Biochemist: The target is a bacterial plasmid stabilization protein, possibly just one domain of it, and the site is a mostly helical surface. The binder is an antibody Fv.

Target: MKVKIDKSFEKDTKKVKDKKLLAKVADVIEQVQSSENNRGIKNLKKLKGSHNCYRIRVGEYRIGIIIEGEMVEFIRFLPRKNVYDQFP

Starting Fv: VH: QVQLVQSGAEVKKPGASVKVSCKASGYDFIIHHVHWVRQAPGQGLEWVGWILAFLDVAFYAQKFRGRVTMTRDTSISTAYMELSRLRSDDTAVYYCARLPLGRAGNSTAYWGRGTLVTVSS VL: QAVLTQPPSVSGAPGQRVTISCTGSSSNIGGGNDVHWYQQLPGTAPKLLIYGNNNRASGVPDRFSGSKSGTSASLAITGLQAEDEADYYCQSLASGRSSRVFGGGTQLTVL

Modelled complex:
């Protein structure tokens, strides 16, 4: 699938200093790029009340994404407790 | 027309450091992992690590941790691998590569031509 | 550092079938990780042959095929030709998705 990085995702990841966590985020980006469709994306969950909004679990963090066809936009990278309030 | 263009051959003494460059073109450099793989003369391929330019984050094979540093300059789409405290068994061709993404469609690989690093007294 | 085990060498006559094994463990191939295969001609960079266990890369003849079962993978070459004389490497992910591991390589000789 094609990957697009939103400016808010860039800002969220720049706040993170844990290189091991960022390495896991790098693995997720590659895993999404290697997937043909949503079924191939591990730890994916659709968010209620929003069109085409999903999250991917990465430890205690969540990656907020929007999926439109073969395009996946990475929007947010937030602690688990914050993703449902701040994403979309 | 993906290209990975590497810096030229290097001759180093034991204890020195070497920095190899890999300039990428023909794809979106910042969102694709750049892998480094080496091959000693007459020997097999050995994975060194990867860097993802977007996050400025790298992951190294255990054997090289503490001696290898991978960096990038996004303004010129260039990745770097620096190996320190060189010894004679670091003599190898060093490749930069974009490796396959698994089973997903149009999975491809691209390799630089390699950079020979020779470590001798 | 883990290495996938390949036979050091194999040989075959023109027109014959050869296979190259790639044996791993539960931490790599057996962990559900895909296997890729590369051909390396003397003095050149490796070239992708097979990706995702059994998919041929662009321009690779259909006499090259790959398979995976359990902790092992296999590359098969049918209708062996002189230009197939090269080194062959398998490669997989290791322990999660962060690491990569190569096989030791196999030198194919065409008799």
């Amino acid at each position: 699938m094609k990957v697009k990085i939103d400016k808010s995702f860039e800002k969220d990841t720049k706040k993170v200093k844990d290189k091991k966590l960022l390495a896991k985020v790098a693995d997720v980006i590659e895993q999404v790029q290697s997937s043909e469709n949503n079924r191939g994306i591990k730890n994916l969950k659709k968010l209620k009340g929003s069109h085409n909004c999903y999250r991917i679990r990465v430890g205690e963090y969540r990656i907020g994404i929007i999926i439109e066809g073969e395009m996946v936009e990475f929007i947010r990278f937030l602690p688990r407790k914050n993703v449902y309030d701040q994403f979309p | 027309q993906v290209q990975l263009v590497q810096s030229g051959a290097e001759v180093k003494k034991p204890g020195a450091s070497v920095k190899v460059s890999c300039k990428a073109s023909g794809y979106d450099f910042i969102i694709h992992h750049v892998h480094w793989v080496r091959q000693a003369p007459g020997q097999g391929l050995e994975w060194v690590g990867w860097i993802l330019a977007f996050l400025d984050v790298a992951f190294y094979a255990q054997k090289f941790r503490g001696r290898v540093t991978m960096t990038r300059d996004t303004s010129i789409s260039t990745a770097y691998m620096e190996l320190s405290r060189l010894r004679s068994d670091d003599t190898a061709v060093y490749y930069c590569a974009r490796l396959p993404l698994g089973r997903a469609g149009n999975s491809t690989a691209y390799w630089g031509r390699g950079t020979l690093v020779t470590v001798s007294s | 550092q883990a290495v996938l085990t390949q036979p050091p060498s194999v040989s075959g006559a023109p027109g014959q079938r050869v296979t190259i094994s790639c044996t791993g463990s539960s931490s790599n191939i057996g962990g559900g990780n895909d296997v890729h295969w590369y051909q390396q001609l003397p003095g050149t960079a490796p070239k992708l042959l097979i990706y995702g266990n059994n998919n041929r890369a662009s321009g690779v003849p259909d006499r090259f095929s790959g398979s995976k079962s359990g902790t092992s993978a296999s590359l098969a070459i049918t209708g062996l030709q002189a230009e197939d004389e090269a080194d062959y490497y398998c490669q997989s992910l290791a322990s999660g998705r962060s690491s990569r591991v190569f096989g030791g390589g196999t030198q194919l000789t065409v008799l």

Structural biologist: Numbering is sequential along each chain. HC and LC mark the antibody's heavy and light chains, and residues without a prefix are the target's. Every structure and every verdict on binding is computed, not measured. Each step is compared with the parent sequence, the best design up to that point.

Biochemist: HC H33 rests against A26 and E30. Does HC H33Y hurt or help binding?

Structural biologist: It hurts badly, in the prediction. Tyrosine adds a hydrogen bond to the A26 backbone, but HC W50 loses A23 and LC S98 loses its bond to D27. The larger ring may crowd the interface.

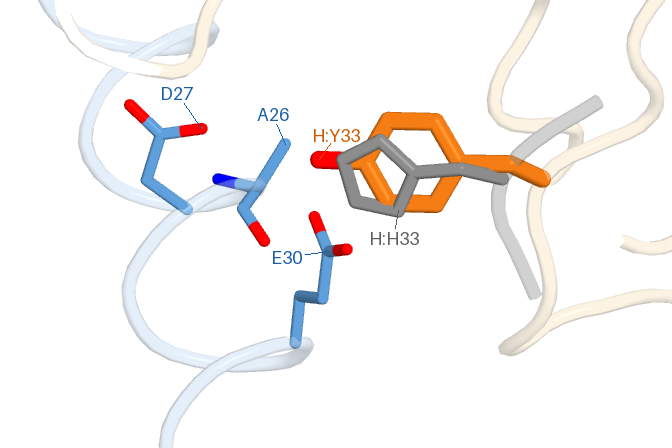
HC H33Y beside A26, D27 and E30, with the old side chain gray, the new one orange and target residues blue. These views use one predicted model apiece and draw its polar contacts as dashes; some don't hold up in repeat predictions, and the text doesn't count them.

Biochemist: HC L52 touches A26, and HC L101 touches E30 and S34. After HC L52G + HC L101T, is binding more or less avid?

Structural biologist: Less avid, the model suggests. Glycine has no steady contact, and threonine keeps only E30. Both remove nonpolar surface, so either could be responsible.

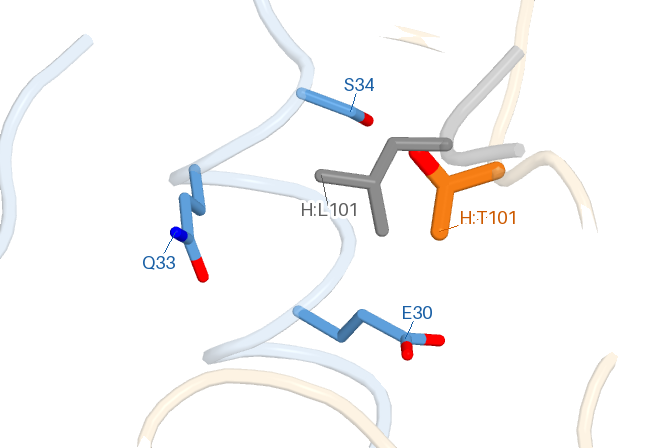
HC L101T with E30, Q33 and S34.

Biochemist: At those same leucines, is HC L52V + HC L101P neutral?

Structural biologist: No, it's predicted to be very detrimental. Valine keeps A26, while proline keeps E30 but loses S34. Elsewhere, HC H32 and HC H33 gain hydrogen bonds, HC I31 loses one, and packing on E10 and V25 disappears. Proline may reshape its loop, though the swaps aren't separated.

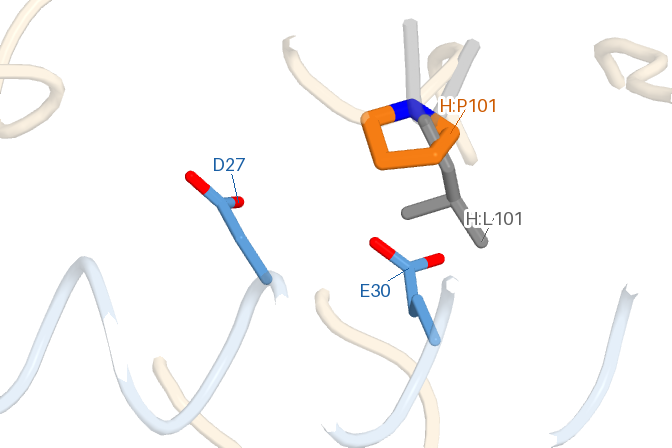
HC L101P near D27 and E30, with the old binder laid onto the new pose.

Biochemist: HC H32 only grazes Q33. Does HC H32Y improve binding?

Structural biologist: Yes, predicted binding goes up, and this becomes the parent sequence. Tyrosine lies against Q33, probably because its longer side chain spans a gap that histidine leaves.

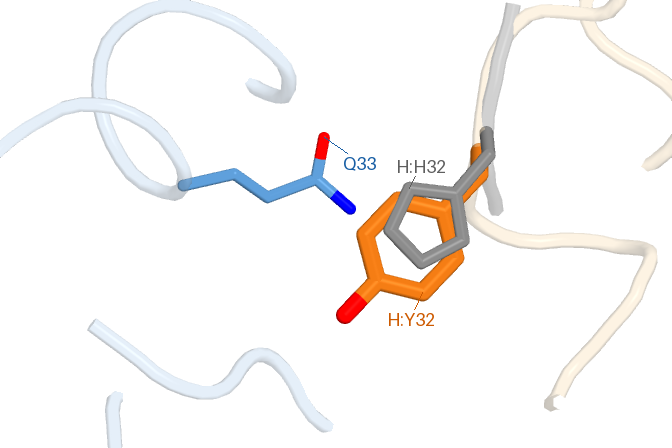
HC H32Y beside Q33.

Biochemist: HC G102 and HC G105 hardly reach S34 and E36, respectively. Does HC G102Y + HC G105N hurt or help?

Structural biologist: It hurts modelled binding greatly. Tyrosine meets E30 and Q31, while asparagine touches E36 and hydrogen-bonds to the S34 backbone. Those gains don't explain the drop; perhaps the loop needs glycine's flexibility at one or both positions.

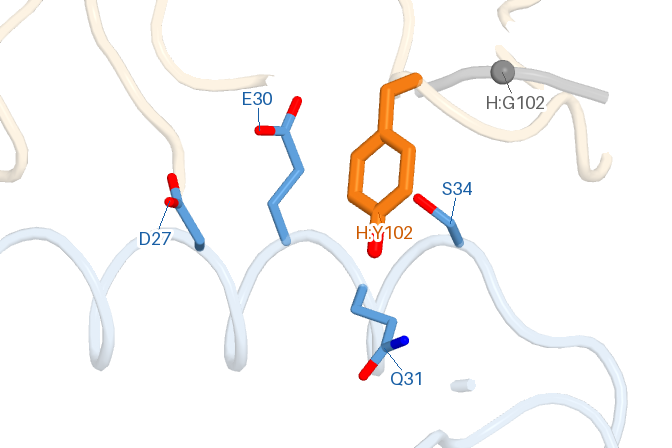
HC G102Y with D27, E30, Q31 and S34, the old binder overlaid on the new pose.

Biochemist: HC L101 now lies across E30, Q33 and S34. Is binding more or less avid after HC L101Y?

Structural biologist: Less avid, by the computation. Tyrosine keeps E30 but trades Q33 and S34 for Q31. Leucine's branched shape seems to fit this end of the helix better than a flat ring.

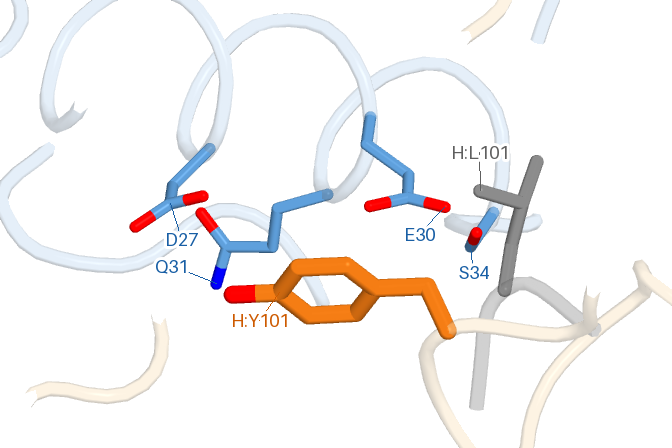
HC L101Y with D27, E30, Q31 and S34, the old binder overlaid on the new pose.

Biochemist: HC F54 contacts I5, F9, E10 and I29, and HC L55 contacts T13, V25 and A26. Is HC F54K + HC L55W neutral?

Structural biologist: No, it's predicted to be severely detrimental, and the antibody can't be placed reliably enough to read contacts. A charge and a bulky ring could each disrupt this largely hydrophobic patch.

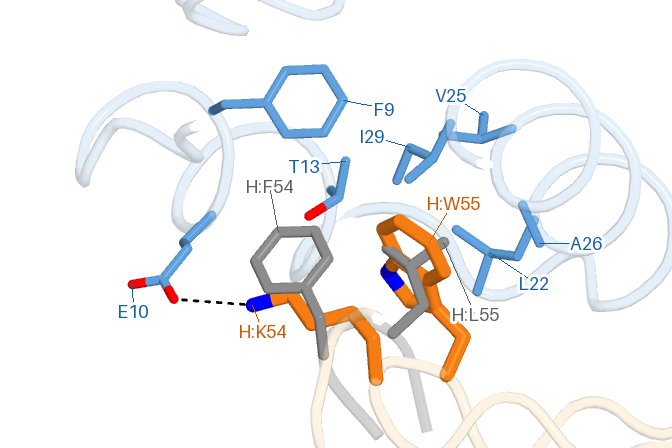
HC F54K + HC L55W with F9, E10, T13, L22, V25, A26 and I29.

Biochemist: Back to HC H33, on A26 and E30. Does HC H33N make it bind better?

Structural biologist: No, it's expected to bind far worse. Asparagine scarcely reaches either residue, and the antibody shifts, gaining contacts with K19 and Q33 while HC F54 loses E10 and HC L55 loses V25 and A26. With tyrosine also disfavored, histidine's intermediate size seems to suit this spot.

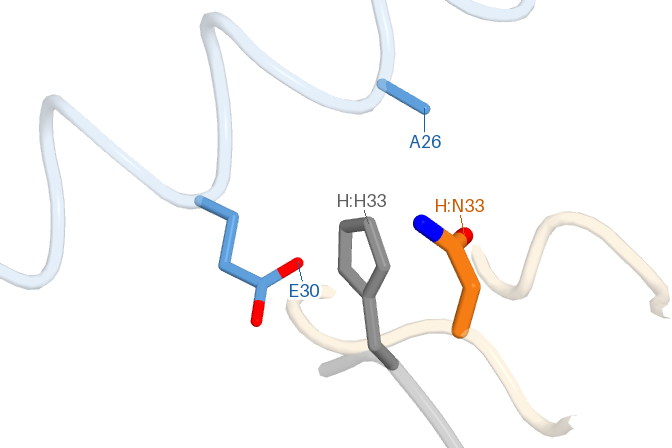
HC H33N beside A26 and E30.

Biochemist: HC A53 has no stable contact with the target. Does HC A53P hurt or help?

Structural biologist: It helps predicted binding and joins the parent sequence. Proline makes no steady contact either, though LC R97 no longer sits near the similarly positive K42. Proline may stiffen the loop carrying several hydrophobic contact residues.

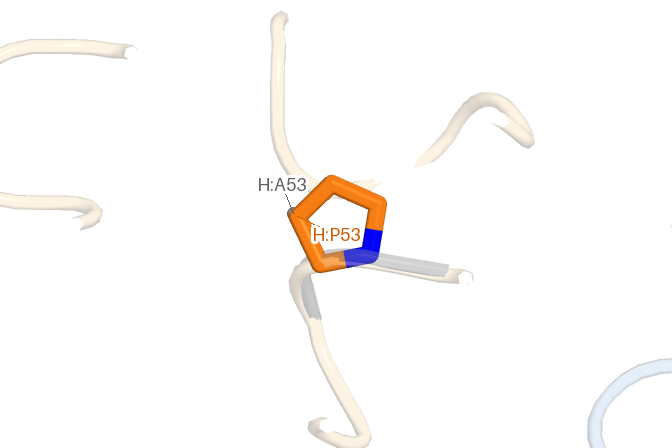
HC A53P, with no target residue close enough to draw.

Biochemist: HC D56 has a backbone hydrogen bond to K19, and HC R103 brushes E36. More or less avid after HC D56W + HC R103N?

Structural biologist: Much less avid, in the model. Tryptophan lies on K14, the K19 bond is gone, and asparagine makes a backbone hydrogen bond to S34. HC F54 loses E10 and HC V57 loses A23, suggesting that tryptophan disturbs its loop.

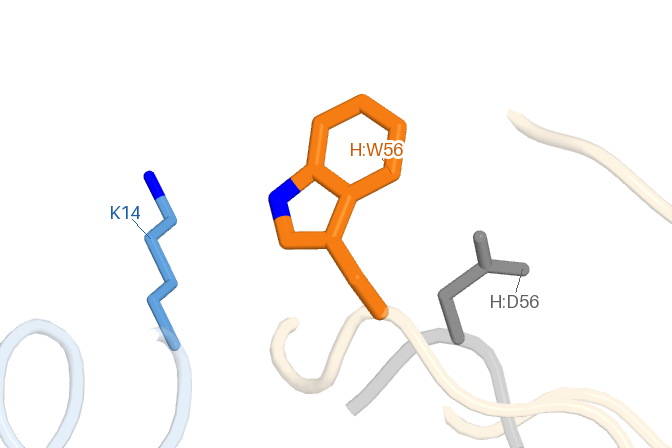
HC D56W beside K14.

Biochemist: HC A104 sits against S34. Is HC A104H neutral?

Structural biologist: Yes, about neutral as computed, so the parent sequence stays. Histidine touches E36 instead, LC R97 gains Q31, and HC F54 loses I29. These exchanges may cancel.

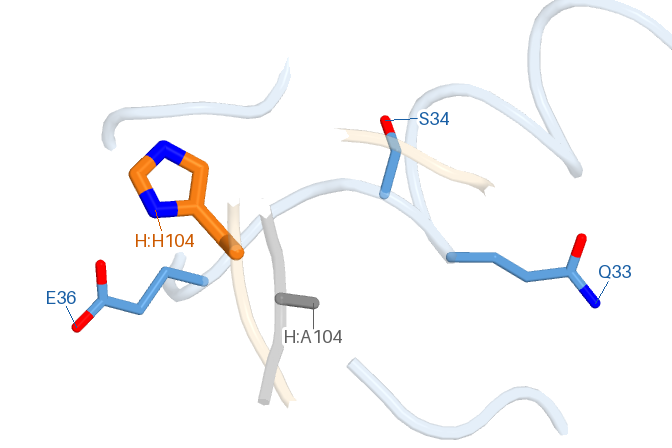
HC A104H with Q33, S34 and E36.

Biochemist: What about HC R103N alone, where arginine skims E36? Does it bind better?

Structural biologist: No, predicted binding stays about the same, and the swap isn't kept. Asparagine has no steady contact. LC R97 gains a salt bridge with D27, LC S98 switches from D27 to E30, and HC F54 loses I29. This points to HC D56W as the likely problem in the earlier pair.

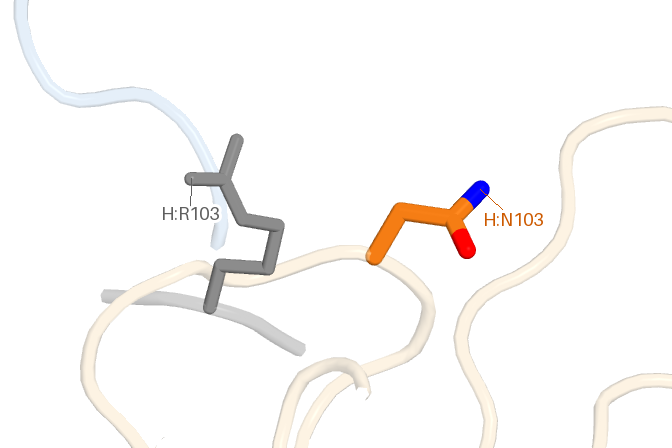
HC R103N, the old binder overlaid on the new pose, with no target residue near enough to draw.

Biochemist: HC F54 covers I5, F9, E10 and I29, and LC R100 forms a salt bridge with E30. Does HC F54L + LC R100K hurt or help?

Structural biologist: It's predicted to help, and both swaps enter the parent sequence. Leucine keeps only I5 and E10, lysine preserves the salt bridge, and LC R97 is near K42 again. The contacts don't explain the gain, and neither swap can take the credit alone.

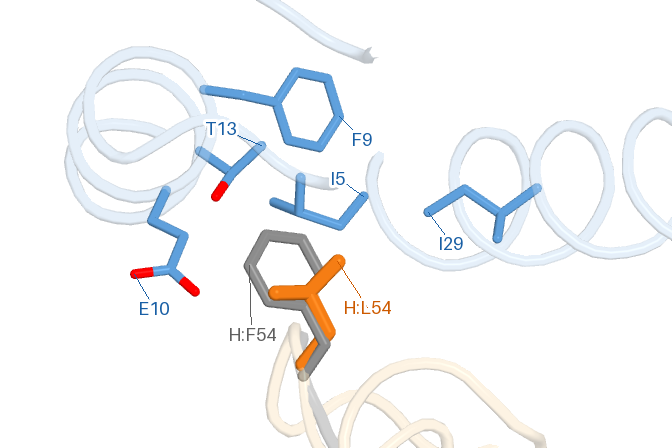
HC F54L with I5, F9, E10, T13 and I29.

Biochemist: With HC L54 on I5 and E10, is binding more or less avid after HC L54V?

Structural biologist: Apparently neither; modelled binding looks unchanged, and leucine stays. Valine reaches the same two residues, so a smaller aliphatic side chain seems sufficient.

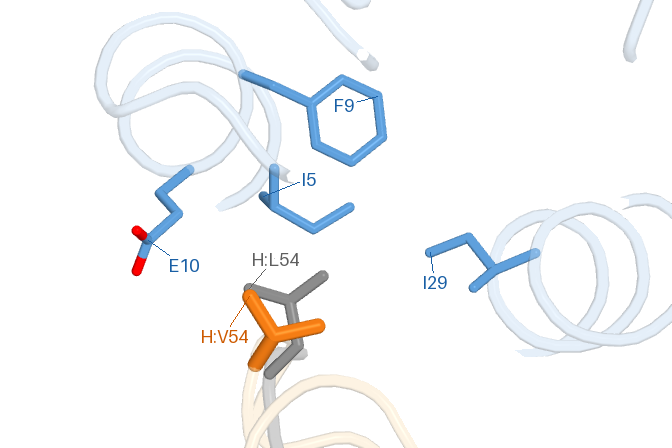
HC L54V with I5, F9, E10 and I29.

Biochemist: HC G102 just grazes S34. Is HC G102S neutral?

Structural biologist: Yes, the prediction is roughly neutral, and glycine stays. Serine also only grazes S34, while HC A104 loses that contact. Glycine evidently isn't essential here if the replacement is small.

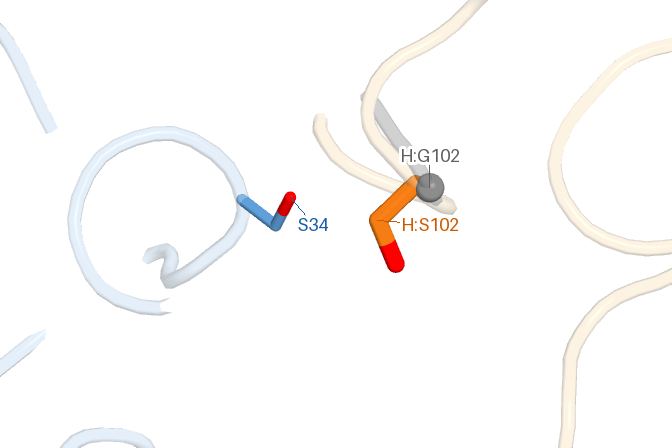
HC G102S beside S34.

Biochemist: HC I31 hydrogen-bonds to Q33 through its backbone. Does HC I31D improve binding?

Structural biologist: No, it's predicted to bind worse. The bond survives, so the contacts offer no explanation. Aspartate may be costly to strip of water near the nonpolar V3 and I5.

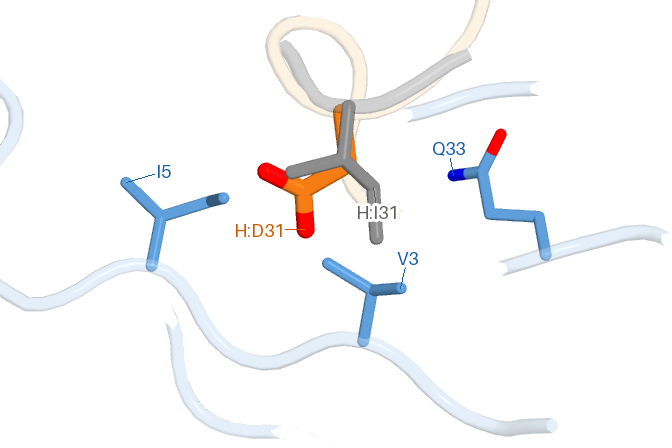
HC I31D with V3, I5 and Q33.

Biochemist: HC Y32 leans on Q33, and HC L52 on A26. Does HC Y32F + HC L52T hurt or help?

Structural biologist: It hurts computed binding sharply. Both keep their partners and HC I31 gains I5, but HC W50 loses A23. Threonine may be too small or polar here, or tyrosine's hydroxyl may matter.

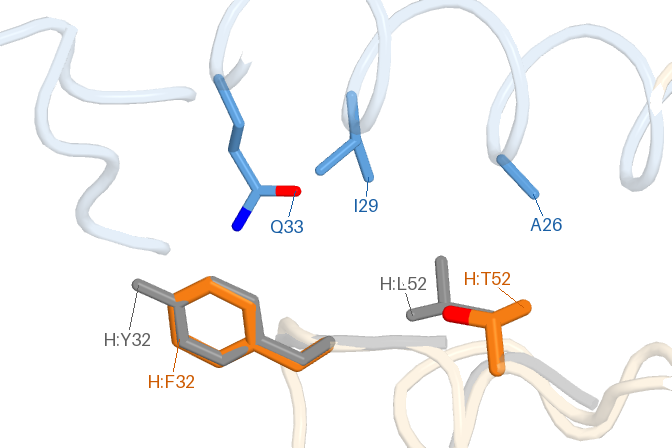
HC Y32F + HC L52T with A26, I29 and Q33.

Biochemist: Which design ranks best overall?

Structural biologist: The one carrying HC H32Y + HC A53P + HC F54L + LC R100K. It's predicted to bind far better than the start, with a confidently modelled interface.

Final Fv: VH: QVQLVQSGAEVKKPGASVKVSCKASGYDFIIYHVHWVRQAPGQGLEWVGWILPLLDVAFYAQKFRGRVTMTRDTSISTAYMELSRLRSDDTAVYYCARLPLGRAGNSTAYWGRGTLVTVSS VL: QAVLTQPPSVSGAPGQRVTISCTGSSSNIGGGNDVHWYQQLPGTAPKLLIYGNNNRASGVPDRFSGSKSGTSASLAITGLQAEDEADYYCQSLASGRSSKVFGGGTQLTVL

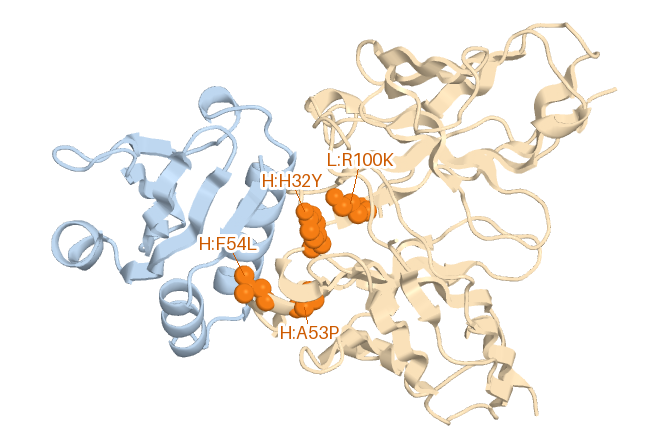
The final complex, with the target pale blue, the binder pale orange and side chains that differ from the start as orange spheres.

Biochemist: So what does this target want from a binder?

Structural biologist: The predictions favor a hydrophobic run of HC W50, HC L52, HC L54, HC L55 and HC V57 over the patch around I5, L22, A23, V25 and A26. Valine serves as well as leucine at HC 54, and proline at HC 53 probably supports the loop. Along the helix from A26 to S34, they favor histidine at HC 33, tyrosine at HC 32 and leucine at HC 101. The best design also keeps a positive LC 100 against E30, and hydrogen bonds from LC S98 to D27 and HC D56 to K19.

HC 102, HC 103 and HC 104 each tolerate a single swap without benefit. The predictions disfavor tyrosine or asparagine at HC 33, tyrosine at HC 101 and aspartate at HC 31. On evidence from paired swaps, they also argue against shrinking HC L52, enlarging HC G102 and HC G105 together, or putting lysine at HC 54 or tryptophan at HC 55 or HC 56.